# Side-chain swaps in an antibody against a Claviceps protein

Our target is a Cyanovirin-N domain-containing protein from Claviceps.

Target sequence: MYALSLLALLLPLVAADTHNWCTCKSWTKGGDWGVNQQLSYFVCVVDYKGVAKFNPHNHLCERLDGFQFDGDTWEGHCKAAGMGYFPIKPDGTMDISGYPLRVDAALGSC

Starting antibody Fv, numbered sequentially along each chain: VH: QITLKESGPTLVKPTQTLTLTCTFSGFSFDDLIVKVSWIRQPPGKALEWLALIFANGDTINNPSLKSRLTVTKDTSKNQVVLTMTNMDPVDTATYYCARSLIFLLFDYWGQGTLVTVSS VL: DIQMTQSPSSLSTSVGDRVTITCRASQGIRGLLAWYQQKPGKAPKLLIYEASTLHSGVASRFSGSGSGTDFTFTISSLQPEDVATYFCQQFLGLPATFGQGTKLEIK

Co-folded model of the target and the binder:
């Protein structure tokens, strides 16, 4: 009985649901679901500042050392930011000169 | 239960710097989608949004006041601080802090603190 | 900036009456409008967002409608506890901007 409990405690916990990179997908009425590069960029540089960086070549938010994404948490950020986000300028700052961008639905993909 | 409370001086002389603290409970900046704004209402006038701070510490100020405003946070104390320079009698208002999860939608507010600017 | 104009500025009516308050935006805001209730000396309370969605715990006698530039807030049957100032706010863009408010009283 206790040997099974100790063995269960000693089993390696597979880090399922942790990821090295993530992206946001979105949908707007009249269109199809797809990767939303601007939303992904915003979430990455605003919500994950200091723990991830955005790769402009593949449009993924990639972890920095010592961090792993939780997929459900990332998806929560995509959905929240989809209610109002901004383009990110090449210097990594928000472009607040126009109205916030919004989508009708969002998902995370890691 | 989510609460916010503004604190600081109620009387300020022209040209002085105002410092207000918003202390909140029931949420924290550990939730990265949290934003906190400062909003004021001059007597008999409409509310005016002043600034917001994101959980990561980035800020956006109302352009009409941006050089006068500094907003900072202390995540461990659940506090946001507004600093507003060169106060003038026209800045007399009730000052509020408010939370948003959805950008610029203020789902919980403090009760406000009246700041009077006079000689 | 997006200007928000409310009408009327004040309103006095009887318990049980239907109350209607309007809000107009200086340009289209799609549906990104909130309604707040504020009683004297109290924090504002969010009632309605996205023009028509009731915030959690808000009584069903409150409702909102509209899109684009023209929005309406309705209390279907006025109760004594509804005496307050009501104001609209657009959350489409920066800066957030507010209507001047409607003071509601019971005669």
């Amino acid at each position: 009985m206790y040997a099974l409990s100790l063995l269960a405690l000693l089993l390696p916990l597979v880090a399922a649901d942790t990821h090295n990179w993530c992206t946001c997908k979105s949908w707007t009425k009249g269109g199809d679901w797809g990767v939303n590069q601007q939303l992904s960029y915003f979430v990455c540089v605003v919500d994950y500042k200091g723990v991830a960086k955005f790769n402009p070549h593949n449009h993924l938010c990639e972890r920095l050392d010592g961090f792993q994404f939780d997929g459900d948490t990332w998806e929560g950020h995509c959905k929240a930011a989809g209610m109002g986000y901004f383009p990110i300028k090449p210097d990594g700052t928000m472009d607040i000169s126009g109205y916030p961008l919004r989508v009708d639905a969002a998902l995370g993909s890691c | 239960q989510i609460t916010l409370k503004e604190s600081g001086p109620t009387l300020v002389k022209p040209t002085q710097t105002l410092t207000l603290t918003c202390t909140f409970s029931g949420f924290s900046f550990d939730d990265l989608i949290v934003k906190v704004s400062w909003i004021r209402q001059p007597p008999g006038k409409a509310l005016e949004w002043l600034a917001l701070i994101f959980a990561n510490g980035d800020t956006i100020n109302n352009p009409s006041l941006k050089s006068r405003l500094t907003v900072t946070k202390d995540t461990s104390k659940n506090q946001v601080v507004l600093t507003m320079t060169n106060m003038d009698p026209v800045d007399t208002a009730t000052y509020y802090c408010a939370r948003s999860l959805i950008f610029l939608l203020f789902d919980y507010w403090g009760q406000g603190t009246l700041v009077t600017v006079s000689s | 900036d997006i200007q928000m104009t409310q009408s009327p500025s004040s309103l006095s009516t009887s318990v049980g009456d239907r109350v209607t308050i309007t809000c107009r935006a200086s340009q289209g805001i799609r549906g990104l409008l909130a309604w707040y209730q504020q009683k004297p000396g109290k924090a504002p309370k969010l009632l309605i967002y996205e023009a028509s969605t009731l915030h959690s715990g808000v009584a069903s006698r409150f409702s909102g409608s509209g899109s684009g530039t023209d929005f309406t807030f309705t209390i279907s049957s006025l109760q004594p506890e509804d005496v307050a100032t009501y104001f609209c706010q657009q959350f489409l863009g920066l800066p957030a901007t507010f209507g001047q408010g409607t003071k509601l009283e019971i005669k």

Every structure here is predicted, and every binding outcome is inferred from those structures rather than measured.

## Heavy D58->K

We begin in CDR-H2, where heavy D58 forms a salt bridge with target K49. Lysine reverses its charge. The prediction flags this mutant as probably looser than the starting design.

Heavy K58 rests against target V46, the salt bridge disappears, and heavy N56 loses its hydrogen bond to the target backbone. Gains elsewhere apparently cannot compensate, so we keep aspartate.

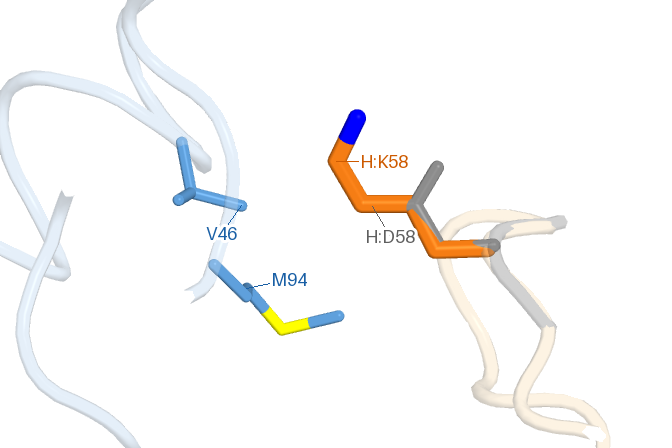
Heavy D58->K near target V46 and M94, with the old binder overlaid on the new pose, the old side chain gray, the new one orange and target residues blue. These views use one predicted model apiece and draw its polar contacts as dashes; a bond that most other predictions lack is treated as absent in the text.

## Heavy F54->Y

In the same loop, heavy F54 lies against target V46 and M94. Tyrosine adds just a hydroxyl. This swap is predicted to leave the antibody binding far more tightly.

Heavy Y54 retains both contacts and also reaches target F42, suggesting that the longer side chain fills this hydrophobic patch more completely. We carry it forward.

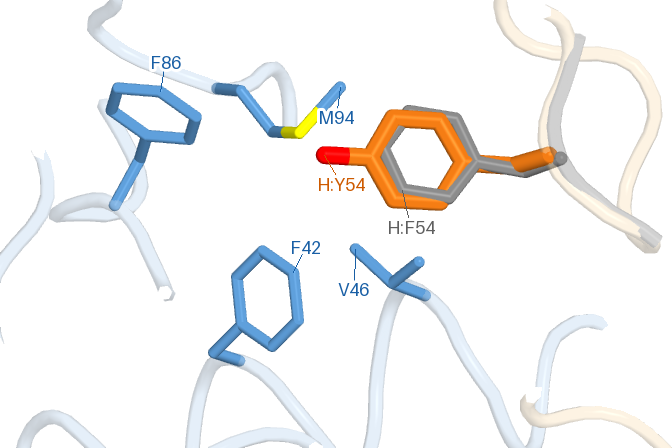
Heavy F54->Y among target F42, V46, F86 and M94.

## Heavy I60->T

Heavy I60, also in CDR-H2, touches target M94 and I96. Threonine is likewise branched, but smaller and polar. Relative to the best design so far, we get a much poorer predicted binder.

The mutant cannot be placed reliably on the target, so we have no new contacts to read. Presumably those greasy neighbors need a larger nonpolar partner. Isoleucine stays.

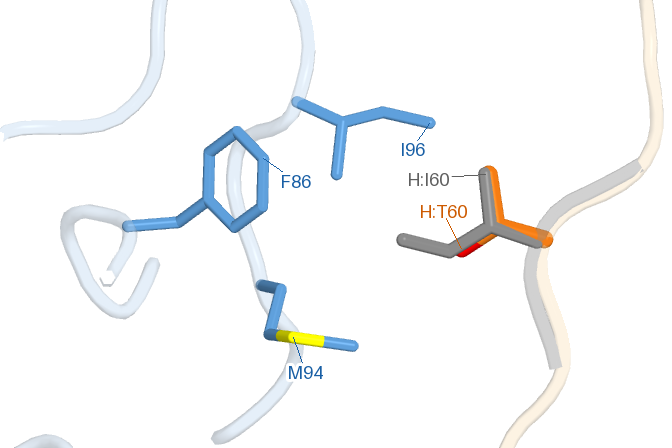
Heavy I60->T, overlaid on the earlier pose beside target F86, M94 and I96.

## Light F91->Y

Now we add a hydroxyl in CDR-L3, where light F91 hydrogen-bonds through its backbone to target R102. The swap is expected to be detrimental to binding.

Light Y91 makes the same backbone bond, and the contacts do not explain the loss. We keep phenylalanine.

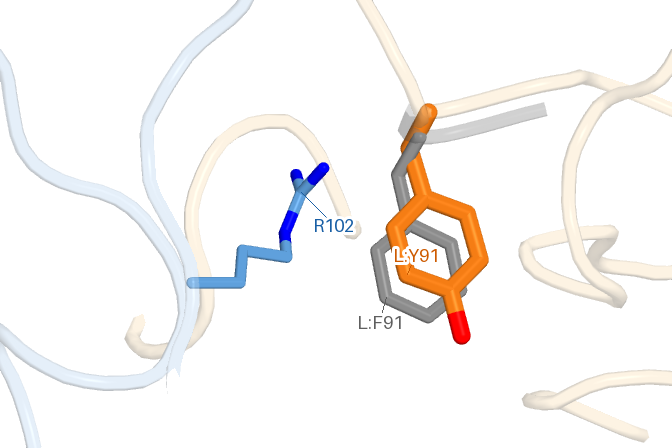
Light F91->Y beside target R102.

## Heavy N56->W

Back in CDR-H2, heavy N56 touches target V46 and K49 and hydrogen-bonds to that valine's backbone. We put in tryptophan. Predicted binding trails far behind that of the best design so far.

No dependable pose emerges. A reasonable guess is that the rigid double ring is too bulky for this spot, and we set the mutant aside.

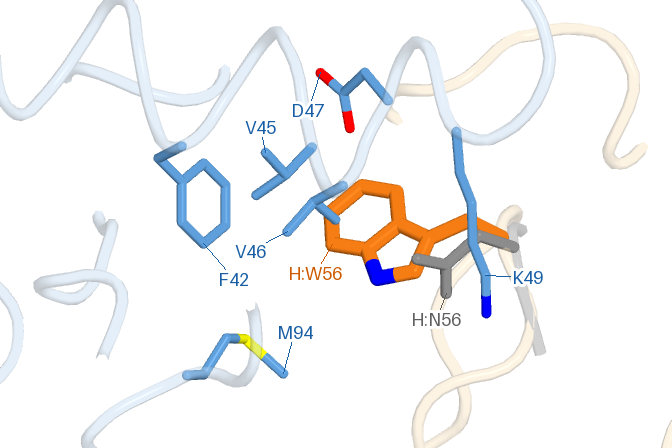
Heavy N56->W, overlaid on the earlier pose near target V45, V46, D47 and K49.

## Light L32->E

Light L32, in CDR-L1, leans on target R102. What happens if we offer that arginine a negative charge? The computed verdict is reduced binding.

Light E32 only grazes the arginine and forms no salt bridge. It may pay to shed water without getting a partner in return, so we leave this swap behind.

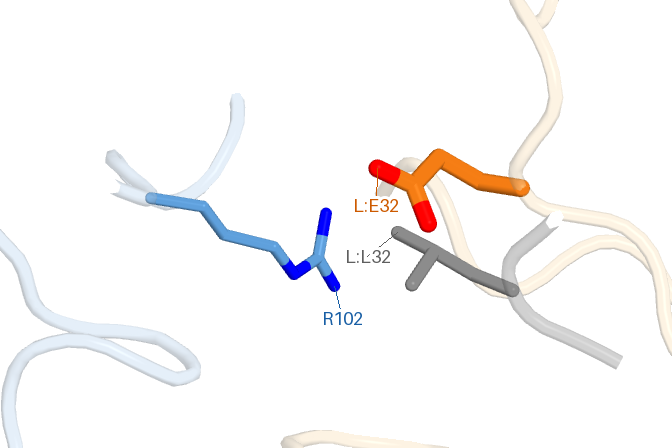
Light L32->E beside target R102.

## Light L32->G

Take the same light-chain leucine, resting on target R102, and remove its side chain altogether. This mutant is predicted to bind more tightly than the best design so far.

Light G32 hardly meets the arginine, and light F91 loses its hydrogen bond to it. Among other shifts, however, heavy I60 gains target F86, heavy I102 gains target A80, and heavy L32 trades target H77 for Y48. Removing bulk may let the whole antibody settle more favorably. We keep the glycine.

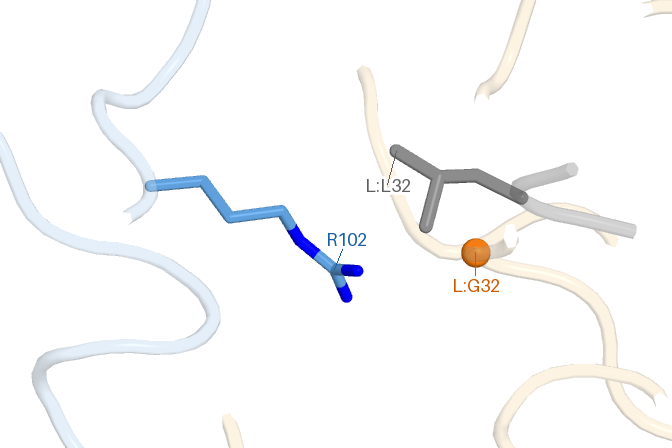
Light L32->G beside target R102.

## Heavy I33->V

In CDR-H1, heavy I33 sits against H77 and A80 on a target helix. Valine is one carbon shorter. We expect from the prediction that this leaves the antibody binding much less tightly.

Heavy V33 still reaches target H77 but misses A80, and contacts elsewhere with target Y48 and M83 also go. That extra carbon seems to help seat the antibody, so isoleucine remains.

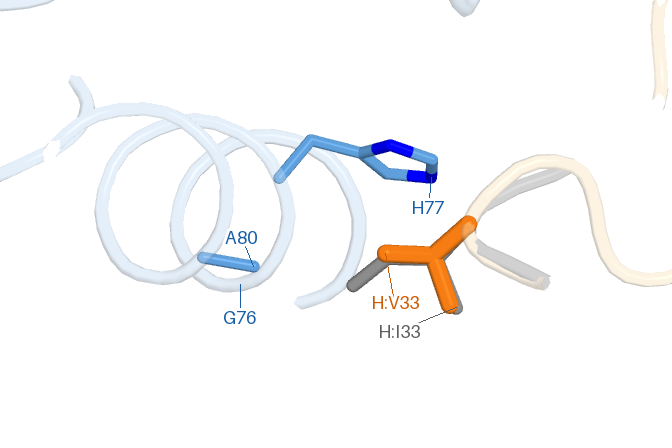
Heavy I33->V against target G76, H77 and A80.

## Heavy D58->W

We return to heavy D58 and its salt bridge with target K49, this time with tryptophan. Relative to the best design so far, the mutant is a poorer binder in the prediction.

Heavy W58 spreads across target V45, V46, T93 and M94. All that packing appears to be worth less than the lost charge pair, and we stay with aspartate.

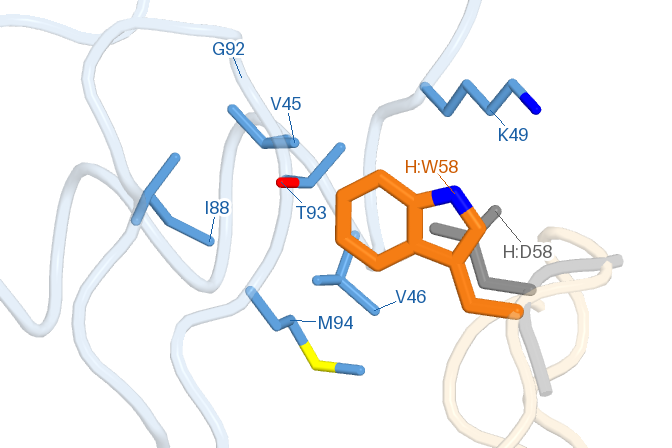
Heavy D58->W among target V45, V46, K49, T93 and M94.

## Light G93->W

Light G93, in CDR-L3, only brushes target Y99 and P100. Here we go from the smallest residue to the largest. The swap is predicted to be strongly detrimental to binding.

Light W93 does lie against both target residues, but light I2 loses its contact with target Y99. The ring may displace that framework neighbor, or the loop may need glycine's flexibility. Glycine stays.

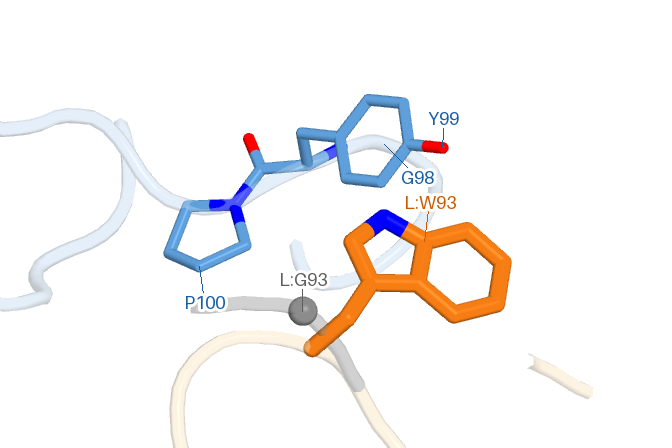
Light G93->W near target G98, Y99 and P100.

## Heavy N56->D

Heavy N56 still bonds to the backbone of target V46 and touches target K49. Aspartate keeps the shape and adds a charge. Modelled binding falls far short of the best design so far.

The pose is too uncertain to interpret. Despite the nearby lysine, a carboxylate may be unwelcome near the target's backbone oxygens and its D47. We drop this swap.

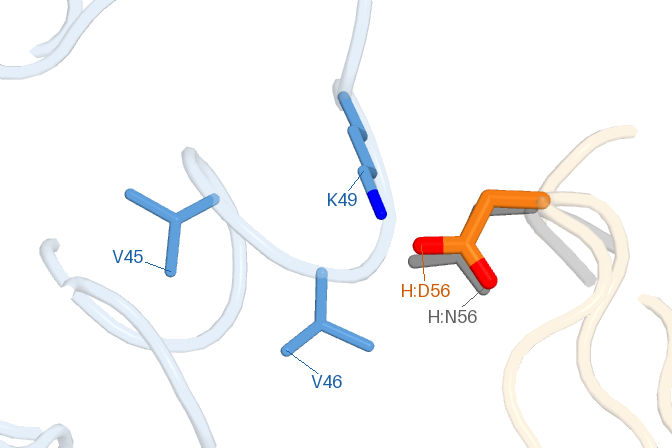
Heavy N56->D, overlaid on the earlier pose beside target V45, V46 and K49.

## Heavy Y54->F

Heavy Y54 contacts target F42, V46 and M94. With light G32 now in place, we take its hydroxyl off again. The verdict is greatly reduced predicted binding.

Only the contact with target F42 disappears. Having seen the swap in both directions, we have good reason to think that reach matters, and we keep tyrosine.

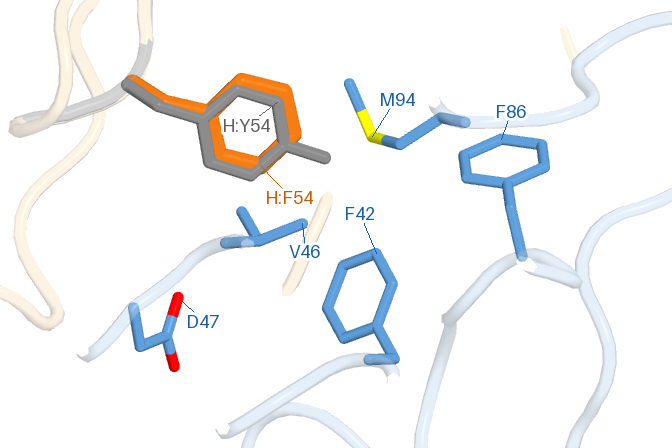
Heavy Y54->F among target F42, V46, D47, F86 and M94.

## Heavy D58->Y

Next, tyrosine replaces heavy D58, the partner of target K49, offering both a ring and a hydrogen-bonding group. The prediction flags this mutant as probably far looser than the best design so far.

Heavy Y58 touches target V46 and M94 and bonds to the backbone of target G92. The missing salt bridge is again the likely cost, though the contacts do not tell us why it is so large here. Aspartate remains.

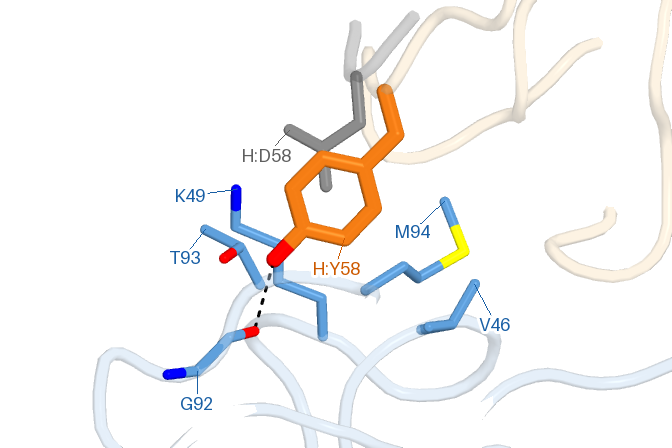
Heavy D58->Y near target V46, K49, G92 and M94.

## Light F91->E

In the best design so far, light F91 rests on target M83. We exchange its ring for glutamate. The antibody is predicted to hold the target much less tightly.

Light E91 gives up the methionine and scarcely reaches target R102. Since tyrosine also does poorly here, this position seems to prefer a wholly nonpolar side chain. We retain phenylalanine.

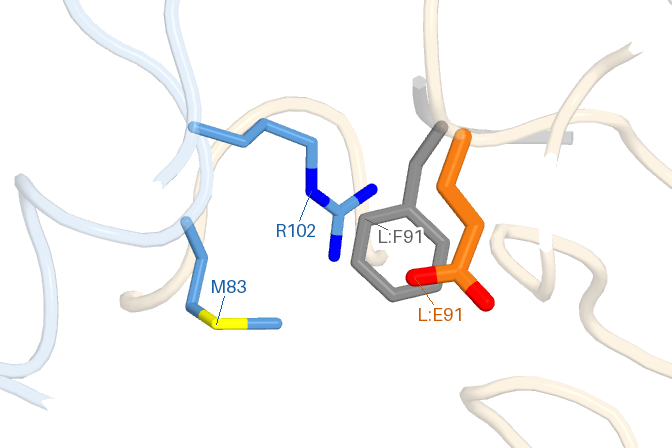
Light F91->E with target M83 and R102.

## Heavy F103->P

Over in CDR-H3, heavy F103 covers target G84, F86 and P100. We substitute proline. That makes the antibody a far poorer predicted binder.

Heavy P103 merely skims target A80 and G84, and light R30 loses its packing against target R102. Proline probably leaves the aromatic ring's space unfilled and may also distort the loop. Phenylalanine stays.

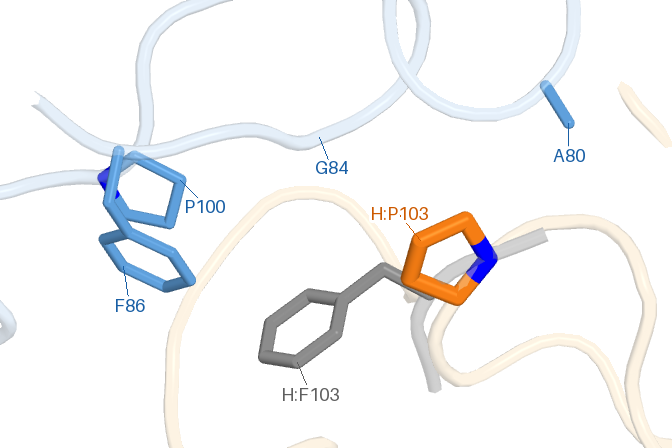
Heavy F103->P among target A80, G84, F86 and P100.

## Light G32->R

Light G32 makes only glancing contact with target R102. Arginine gives it a long, positive side chain. The swap is expected to be very harmful to binding.

Light R32 reaches the target arginine, bringing like charges together, while the heavy chain loses contacts with target F42, F86 and A80. Repulsion and bulk plausibly shift the antibody, so we keep glycine.

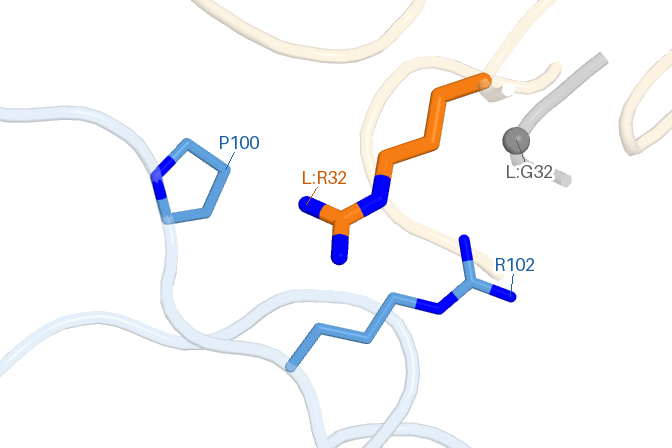
Light G32->R beside target P100 and R102.

## Heavy N56->L

Heavy N56 touches target K49 and bonds to the backbone of target V46. Leucine is similar in size, but nonpolar. Predicted binding surpasses that of the best design so far.

Heavy L56 gives up the hydrogen bond and lies against target Y48 and K49, while contacts elsewhere with target D47 and M83 drop away. Given the tryptophan and aspartate mutants, a medium-sized, uncharged side chain seems to fit, with nonpolar packing outweighing the bond. We adopt leucine.

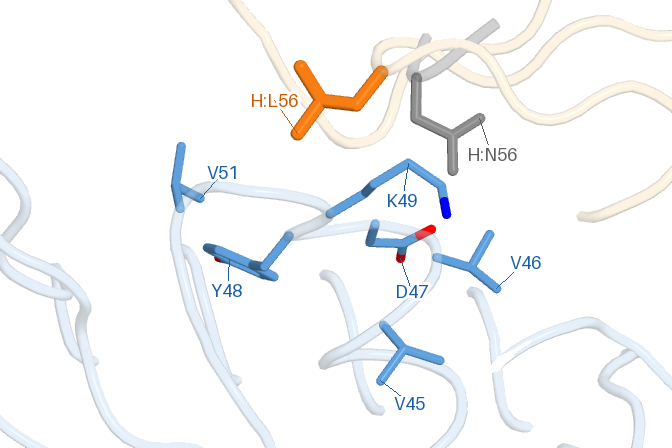
Heavy N56->L near target V46, D47, Y48 and K49.

## Heavy F54->Y + heavy N56->L + light L32->G

These swaps together give our best design overall, predicted to bind far better than the start and with a confidently modelled interface.

Final sequence: VH: QITLKESGPTLVKPTQTLTLTCTFSGFSFDDLIVKVSWIRQPPGKALEWLALIYALGDTINNPSLKSRLTVTKDTSKNQVVLTMTNMDPVDTATYYCARSLIFLLFDYWGQGTLVTVSS VL: DIQMTQSPSSLSTSVGDRVTITCRASQGIRGGLAWYQQKPGKAPKLLIYEASTLHSGVASRFSGSGSGTDFTFTISSLQPEDVATYFCQQFLGLPATFGQGTKLEIK

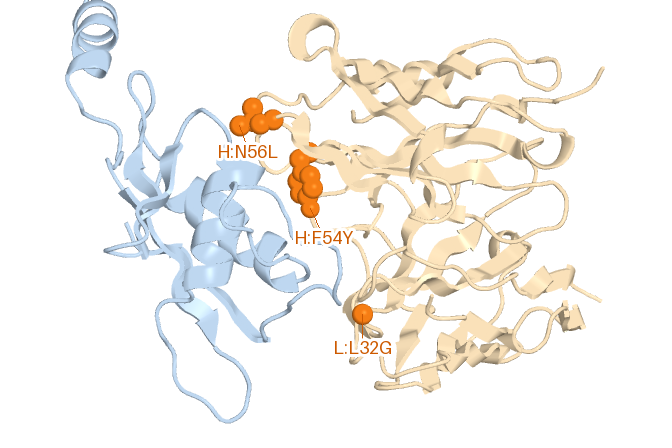
The final complex, with the target pale blue, the antibody pale orange and the side chains that differ from the start as orange spheres.

So what does this target want? The predictions favor a largely hydrophobic surface on the heavy chain: tyrosine at 54 for target F42, V46 and M94, leucine at 56 for target Y48 and K49, and isoleucine at 60 for target F86, M94 and I96. They also favor heavy I33 against target H77 and A80, and aromatic heavy F103 against target G84 and F86.

Charge is favored where it finds a partner. Heavy D58 pairs with target K49, and the final model also pairs light R30 with target D104 and light E50 with target R102, though no mutant tests those two. On the light chain, the predictions prefer glycine at 32 and 93 and phenylalanine at 91.

They argue against shrinking heavy 33, 54, 60 or 103, placing an acid or a bulky ring at heavy 56, enlarging those light-chain glycines, making light 91 more polar, or trading the heavy 58 salt bridge for extra packing.